# Nanobody variants against a polymerase beta nucleotidyltransferase domain-containing protein

The target was a polymerase beta nucleotidyltransferase domain-containing protein from Euryarchaeota.

Target sequence: MDKKRVLESIGFILDGFDEIDLAYVFGSFLKRDDFHDIDLAIHLCREKSPYERFKFSGKVARDLEEGVEPRMEFDVRILNYAPVYFQYEVISNGIVVLERDQENRIDFEAHLISEYLDLKHMYDRLDRAFLARA

Starting nanobody, numbered sequentially along the chain: EVQLLESGGGEVQPGGSLRLSCAASGSIHGVRYLSWYRQAPGKQREWVSTINYKGATHYAESVKGRFTISRDNAKNTLYLQMSSLRAEDTAVYYCARIESATWNSPDGVDYWGQGTLVTVKP

Predicted structure:
């Protein structure tokens, strides 16, 4: 199986969902041959309630399972609402499979990296303060 | 009740070009997937190319770079521009409409055309 063709198929299917403006594949599919499912992170151009998020990610996962050969299971997560550390892991280690606007992706990633570094600096200071109390 | 009618098939020499058309009786606007398939004598029907409702395209490896799928929503017509034709491209070509997520398998096709024959002379 050619993983490049699978990634292209994923991007083609995701293109049909108007609300998805950016998507990454990450995790074990990229690194190993013995993966169990494909980890997908999607970014939405509109806000959704928690119920709407659940229904939408389920619909996306089902369409991918039906349309990708060979048939594989998908773990679909919505990047917009995920913790910053998770978002950073995705952009650092993932492969882009859909981007509707490259400048928007670059802006998203730049802003996210800045947020991640601010949080890392804060936690590093708190850890040093905590340890200094010993 | 969608009817699909292919045209444009015929005989060509190797290296030649043909443009296939598929006229639809109903609107193709918003149709999730439109595809071309082909069936060579004695073989199973195989996927050639798909275009989604937004105009994104995907191609079988054997035709990539030589065939171009397109659509004209105003004319309710799907096209396949074929170039650099080879003997192995000889087949009956079918237009297909897919409303499900299964865009690259005959099992996903909801409506088939009747086919148009393309013959590439050896």
């Amino acid at each position: 199986m050619d993983k490049k063709r699978v990634l292209e198929s994923i991007g083609f299917i995701l293109d049909g969902f108007d609300e998805i403006d950016l998507a990454y594949v990450f995790g074990s599919f990229l690194k190993r041959d013995d993966f169990h499912d494909i980890d997908l992170a999607i970014h939405l151009c509109r806000e959704k309630s928690p119920y709407e998020r659940f229904k939408f990610s389920g619909k996306v996962a089902r369409d991918l399972e039906e349309g990708v050969e060979p048939r594989m299971e998908f773990d679909v997560r919505i990047l917009n609402y995920a913790p910053v550390y998770f978002q950073y892991e995705v952009i650092s280690n993932g492969i882009v499979v859909l981007e509707r606007d490259q400048e928007n992706r670059i802006d998203f990633e730049a802003h996210l990296i800045s947020e991640y570094l601010d949080l890392k600096h804060m936690y590093d200071r708190l850890d040093r303060a905590f340890l200094a109390r010993a | 009740e969608v009817q699909l009618l292919e045209s444009g098939g015929g005989e060509v020499q190797p290296g030649g070009s043909l443009r296939l058309s598929c006229a639809a009786s109903g609107s193709i606007h918003g149709v999730r997937y439109l595809s071309w398939y082909r069936q060579a004598p004695g073989k199973q029907r195989e996927w050639v190319s798909t275009i989604n409702y937004k105009g994104a395209t995907h191609y079988a490896e054997s035709v990539k770079g030589r065939f171009t799928i397109s659509r004209d929503n105003a004319k309710n017509t799907l096209y396949l521009q074929m170039s650099s034709l080879r003997a192995e491209d000889t087949a009956v070509y079918y237009c297909a409409r897919i409303e499900s997520a299964t865009w690259n398998s005959p099992d996903g096709v909801d409506y088939w055309g009747q086919g148009t024959l393309v013959t590439v002379k050896p």

All structures and effects on binding were computed, not measured.

## Variant 1: Tyr33→Met/His58→Trp

The starting nanobody served as the first reference. Its Tyr33 (CDR1) and His58 (CDR2), both resting against target Phe12, became methionine and tryptophan. The variant scored below the reference and could not be placed reliably on the target. Losing one ring beside Phe12 or enlarging the other may have spoiled the fit.

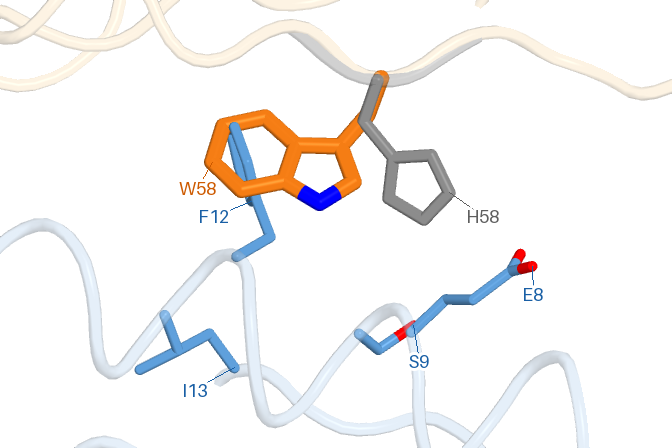
His58→Trp overlaid on the reference pose near target Glu8, Ser9, Phe12 and Ile13, with the old side chain gray, the new one orange and target residues blue. Here and below, any dashes link polar atoms that lie close in one sampled model; only those that persist from model to model count as bonds in the text.

## Variant 2: Ala101→Leu

Leucine replaced Ala101 in CDR3, which lay against Asp63 and Glu66 on a target helix. By the model, this variant was less likely to bind than the reference. Its binding geometry was uncertain, but a larger hydrophobic side chain plausibly sat poorly against these carboxylates.

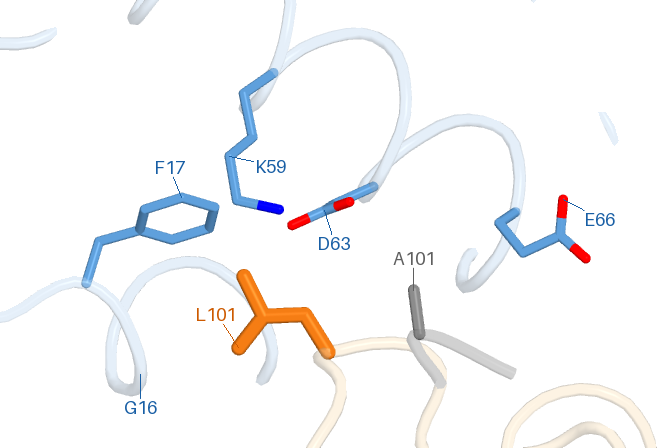
Ala101→Leu beside target Lys59, Asp63 and Glu66.

## Variant 3: Ala56→Phe/Ala101→Arg

Two alanines were enlarged: Ala56 in CDR2, which touched target Phe12 and Asp15, and Ala101, next to target Asp63 and Glu66. The pair scored below the reference, and no dependable complex emerged. Arginine should complement an acidic patch, so crowding at either site seemed a likelier cause than charge.

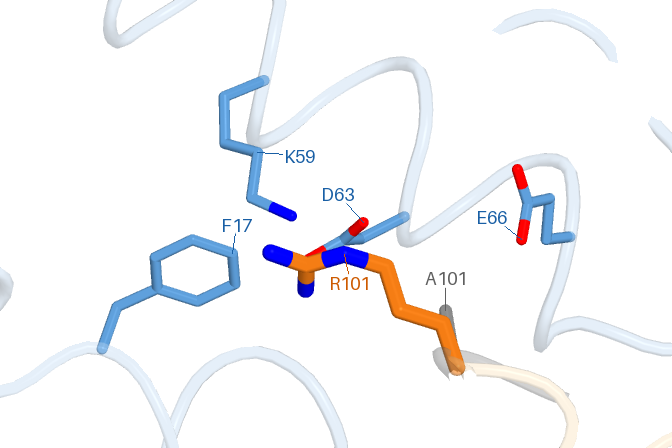
Ala101→Arg superimposed on the reference pose, with target Lys59, Asp63 and Glu66.

## Variant 4: His58→Gly

His58, whose ring met target Phe12, was reduced to glycine. The model rated the variant less likely to bind and left its position unresolved. The mutation probably removed useful packing, and glycine may also have loosened the backbone.

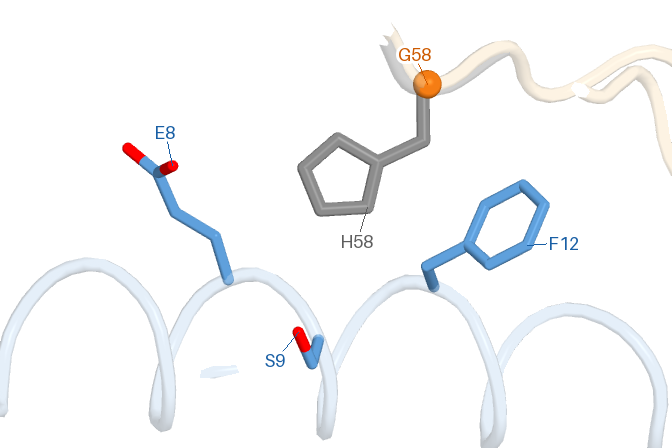
His58→Gly on the reference pose, near target Glu8, Ser9 and Phe12.

## Variant 5: Lys54→Tyr/Trp103→Ser

Lys54 in CDR2 formed a salt bridge with target Asp18 and a hydrogen bond to the Asp15 backbone, close to the like charge of target Arg100. Trp103 in CDR3 covered target Phe12 and Ile13 and hydrogen-bonded to the Gly67 backbone. With tyrosine and serine in their places, the nanobody scored below the reference. The new contacts were unclear, and losing either the charge or the large hydrophobic ring could have been responsible.

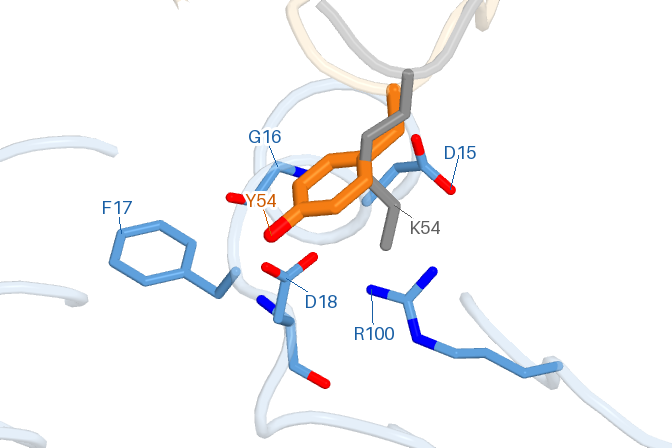
Lys54→Tyr overlaid on the reference pose, with target Asp15, Asp18 and Arg100.

## Variant 6: Tyr33→Met/Ala56→Lys

Methionine again replaced Tyr33 beside target Phe12, while lysine replaced Ala56, which touched target Phe12 and Asp15. The variant scored about level with the reference and was not carried forward.

Both new side chains kept their predecessors' packing partners. Elsewhere, binder Thr102 gained a hydrogen bond to the target Glu66 backbone, binder Ala101 lost contact with Glu66, and binder Lys64 lost its salt bridge to target Glu8. Methionine's apparent tolerance here pointed to Trp58 as the problem in variant 1, although compensation by Lys56 remained possible.

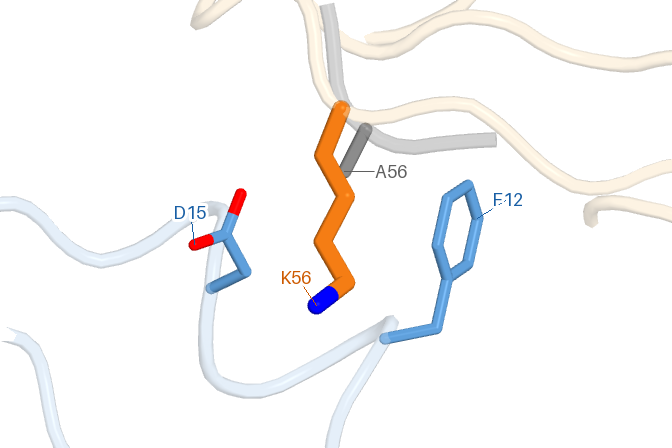
Ala56→Lys next to target Phe12 and Asp15.

## Variant 7: Lys54→Tyr/Thr57→Met

Lys54, the partner of target Asp15 and Asp18, became tyrosine, and Thr57 in CDR2, which only grazed target Phe12, became methionine. Binding was less likely than for the reference, by the model, and the predicted arrangement was unreliable. Both variants with Tyr54 had now fallen short, suggesting that the positive charge mattered, though neither isolated that mutation.

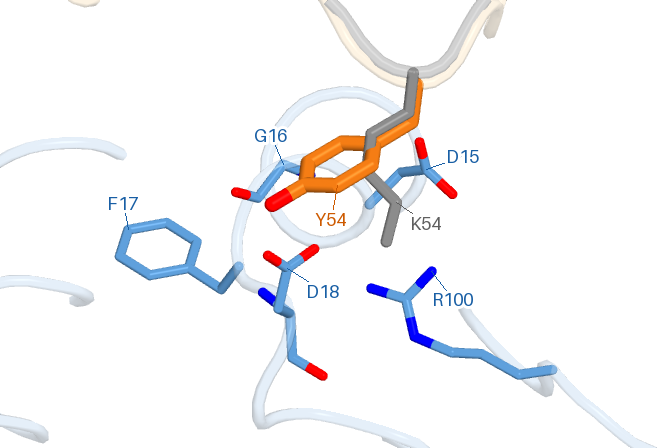
Lys54→Tyr set on the reference pose among target Asp15, Gly16, Asp18 and Arg100.

## Variant 8: Lys54→Arg

Arginine replaced Lys54, which contacted target Asp18 and the Asp15 backbone. This single mutation scored far above the reference, and the variant became the new reference.

Arg54 formed salt bridges with both Asp15 and Asp18 and packed against target Asp15 and Arg100. Its broad guanidinium group probably spanned the two carboxylates as lysine's amine could not. That gain apparently outweighed the continued nearness of Arg100's positive charge and a new approach of binder Glu61 to target Glu8.

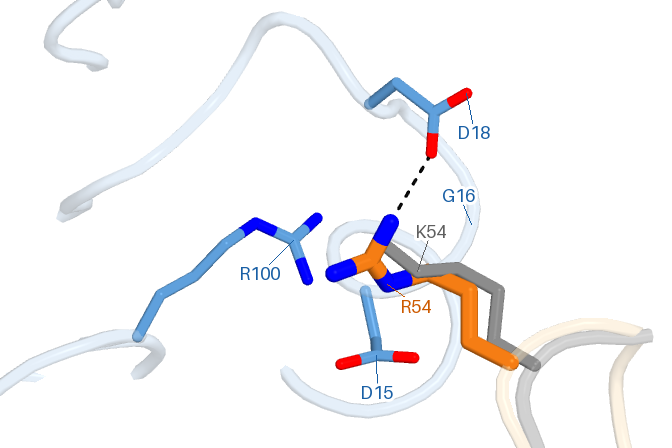
Lys54→Arg with target Asp15, Gly16, Asp18 and Arg100.

## Variant 9: Tyr33→His/Thr102→Tyr

Tyr33, against target Phe12, became histidine, and Thr102 in CDR3, in marginal contact with target Glu66, became tyrosine. The result scored far below the Arg54 reference. With no trustworthy structure, the cause stayed open: histidine may have been too polar a cover for Phe12, or tyrosine too bulky near Glu66.

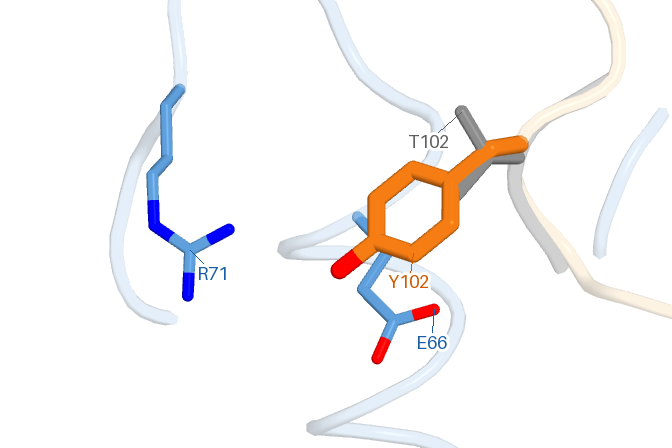
Thr102→Tyr superimposed on the reference pose beside target Glu66 and Arg71.

## Variant 10: His29→Ala/Ser105→Arg

Alanine and arginine replaced His29 (CDR1) and Ser105 (CDR3), neither of which touched the target consistently. The model found this variant more likely to bind, and both mutations passed into the reference.

Ala29 still made no lasting contact, whereas Arg105 formed salt bridges with target Glu66 and Glu69 and a hydrogen bond to the Glu66 backbone. Reaching this acidic patch was the likelier source of the gain, although the mutations were not tested separately.

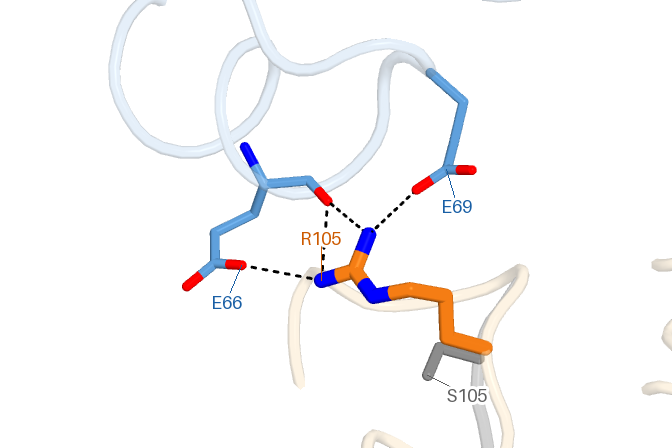
Ser105→Arg near target Glu66 and Glu69.

## Variant 11: Arg32→Ala

Arg32 in CDR1, which formed a salt bridge with target Asp63 while lying near target Lys59, was shortened to alanine. The variant was far less likely to bind, by the model.

Ala32 no longer engaged the target. Binder Asn104 also lost its hydrogen bond to the target Gly67 backbone, and binder Arg105 its salt bridge to Glu66. Arg32 therefore seemed worth any repulsion from Lys59, perhaps partly because it helped keep CDR3 seated.

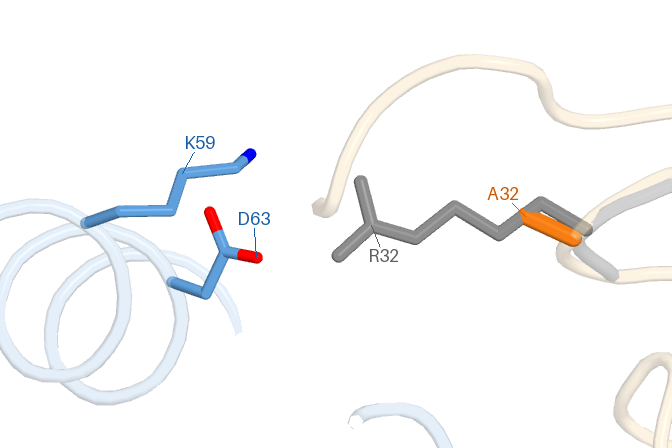
Arg32→Ala with target Lys59 and Asp63.

## Variant 12: Arg32→His/Tyr33→Trp

Histidine replaced Arg32, the partner of target Asp63, and tryptophan replaced Tyr33 on target Phe12. This combination scored far below the reference and gave no well-defined complex. Histidine, shorter and mostly neutral, probably lost the salt bridge as alanine had. Any additional cost of tryptophan could not be separated out.

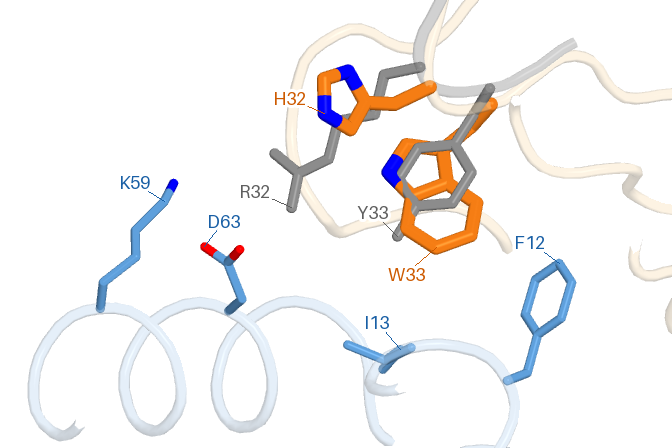
Arg32→His/Tyr33→Trp with target Phe12, Ile13, Lys59 and Asp63.

## Variant 13: Thr50→Asn/Tyr53→Phe

In CDR2, Thr50 touched target Phe12, while Tyr53 lay on target Gly16 and hydrogen-bonded to its backbone and to Asp18. Changing them to asparagine and phenylalanine made binding far less likely, according to the model, which could not dock the variant with confidence. The cost may have come from a more polar neighbor for Phe12, from the missing tyrosine hydroxyl, or from both.

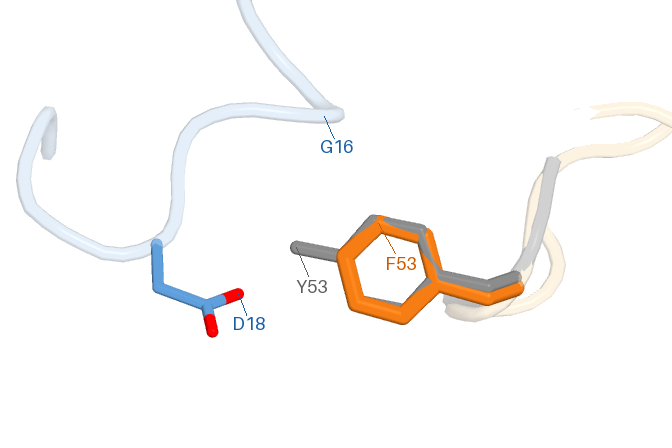
Tyr53→Phe on the reference pose, beside target Gly16 and Asp18.

## Variant 14: His58→Phe/Trp103→Phe

In the current reference, His58 contacted target Glu8 and Phe12 and hydrogen-bonded to Ser9, while Trp103 rested on target Phe12, Ile13 and Gly67. Both became phenylalanine. The variant scored above the reference and replaced it.

Phe58 gave up the hydrogen bond but packed along the target helix at Arg5, Glu8, Ser9 and Phe12. Phe103 kept the tryptophan's partners. A medium-sized nonpolar ring may have suited position 58, consistent with the glycine and tryptophan variants there, but either mutation could have supplied the gain.

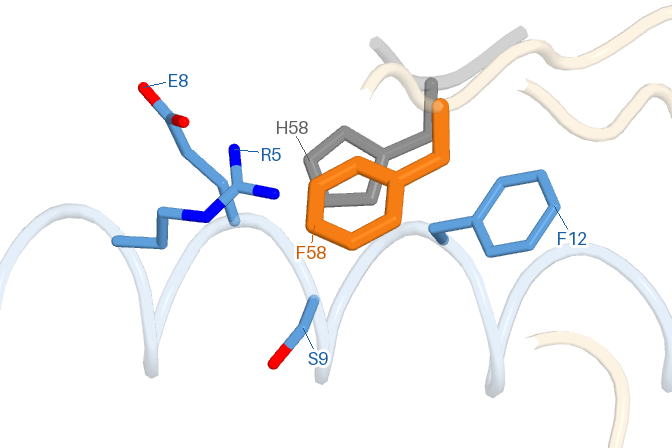
His58→Phe alongside target Arg5, Glu8, Ser9 and Phe12.

## Variant 15: Tyr53→Asn

Asparagine replaced Tyr53, which both packed against and hydrogen-bonded to target Gly16 and Asp18. By the model, the variant was about as likely to bind as the reference, which was retained.

Asn53 only brushed Gly16, and binder Arg54 lost its salt bridge to target Asp15. These losses did not explain the level outcome. The tolerance did, however, cast suspicion on Thr50→Asn in variant 13.

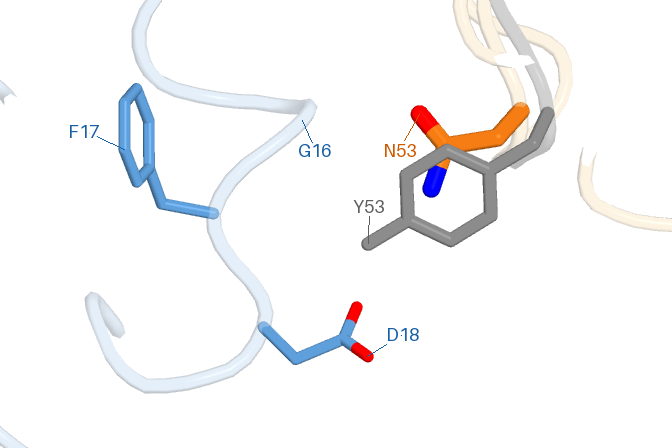
Tyr53→Asn near target Gly16, Phe17 and Asp18.

## Final design: His29→Ala/Lys54→Arg/His58→Phe/Trp103→Phe/Ser105→Arg

Variant 14 was the best overall. It scored far above the starting nanobody, and its interface was predicted with confidence.

Final sequence: EVQLLESGGGEVQPGGSLRLSCAASGSIAGVRYLSWYRQAPGKQREWVSTINYRGATFYAESVKGRFTISRDNAKNTLYLQMSSLRAEDTAVYYCARIESATFNRPDGVDYWGQGTLVTVKP

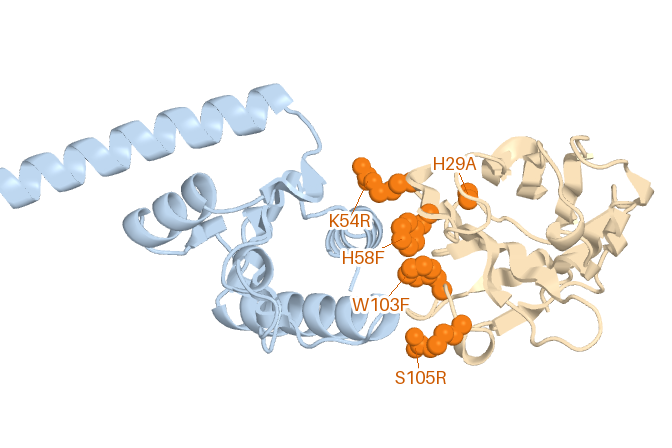
The final complex, with the target pale blue, the binder pale orange and side chains that differ from the start as orange spheres.

## What the predictions favored

The predictions favored enclosing target Phe12 with binder Tyr33, Thr50, Asn52, Ala56, Phe58 and Phe103. Phenylalanines at 58 and 103 did best, as a pair. Around this core, the model preferred arginines facing the target's acidic residues: Arg32 to Asp63, Arg54 to Asp15 and Asp18, and probably Arg105 to Glu66 and Glu69. Binder position 53 tolerated asparagine, and Met33 and Lys56 were tolerated together.

Single mutations argued against removing the side chain at binder position 58, dropping the arginine at 32, or putting leucine in place of the small Ala101. Paired mutations gave less certain warnings against tyrosine at 54 or 102, tryptophan at 58, serine at 103, histidine at 33 and asparagine at 50.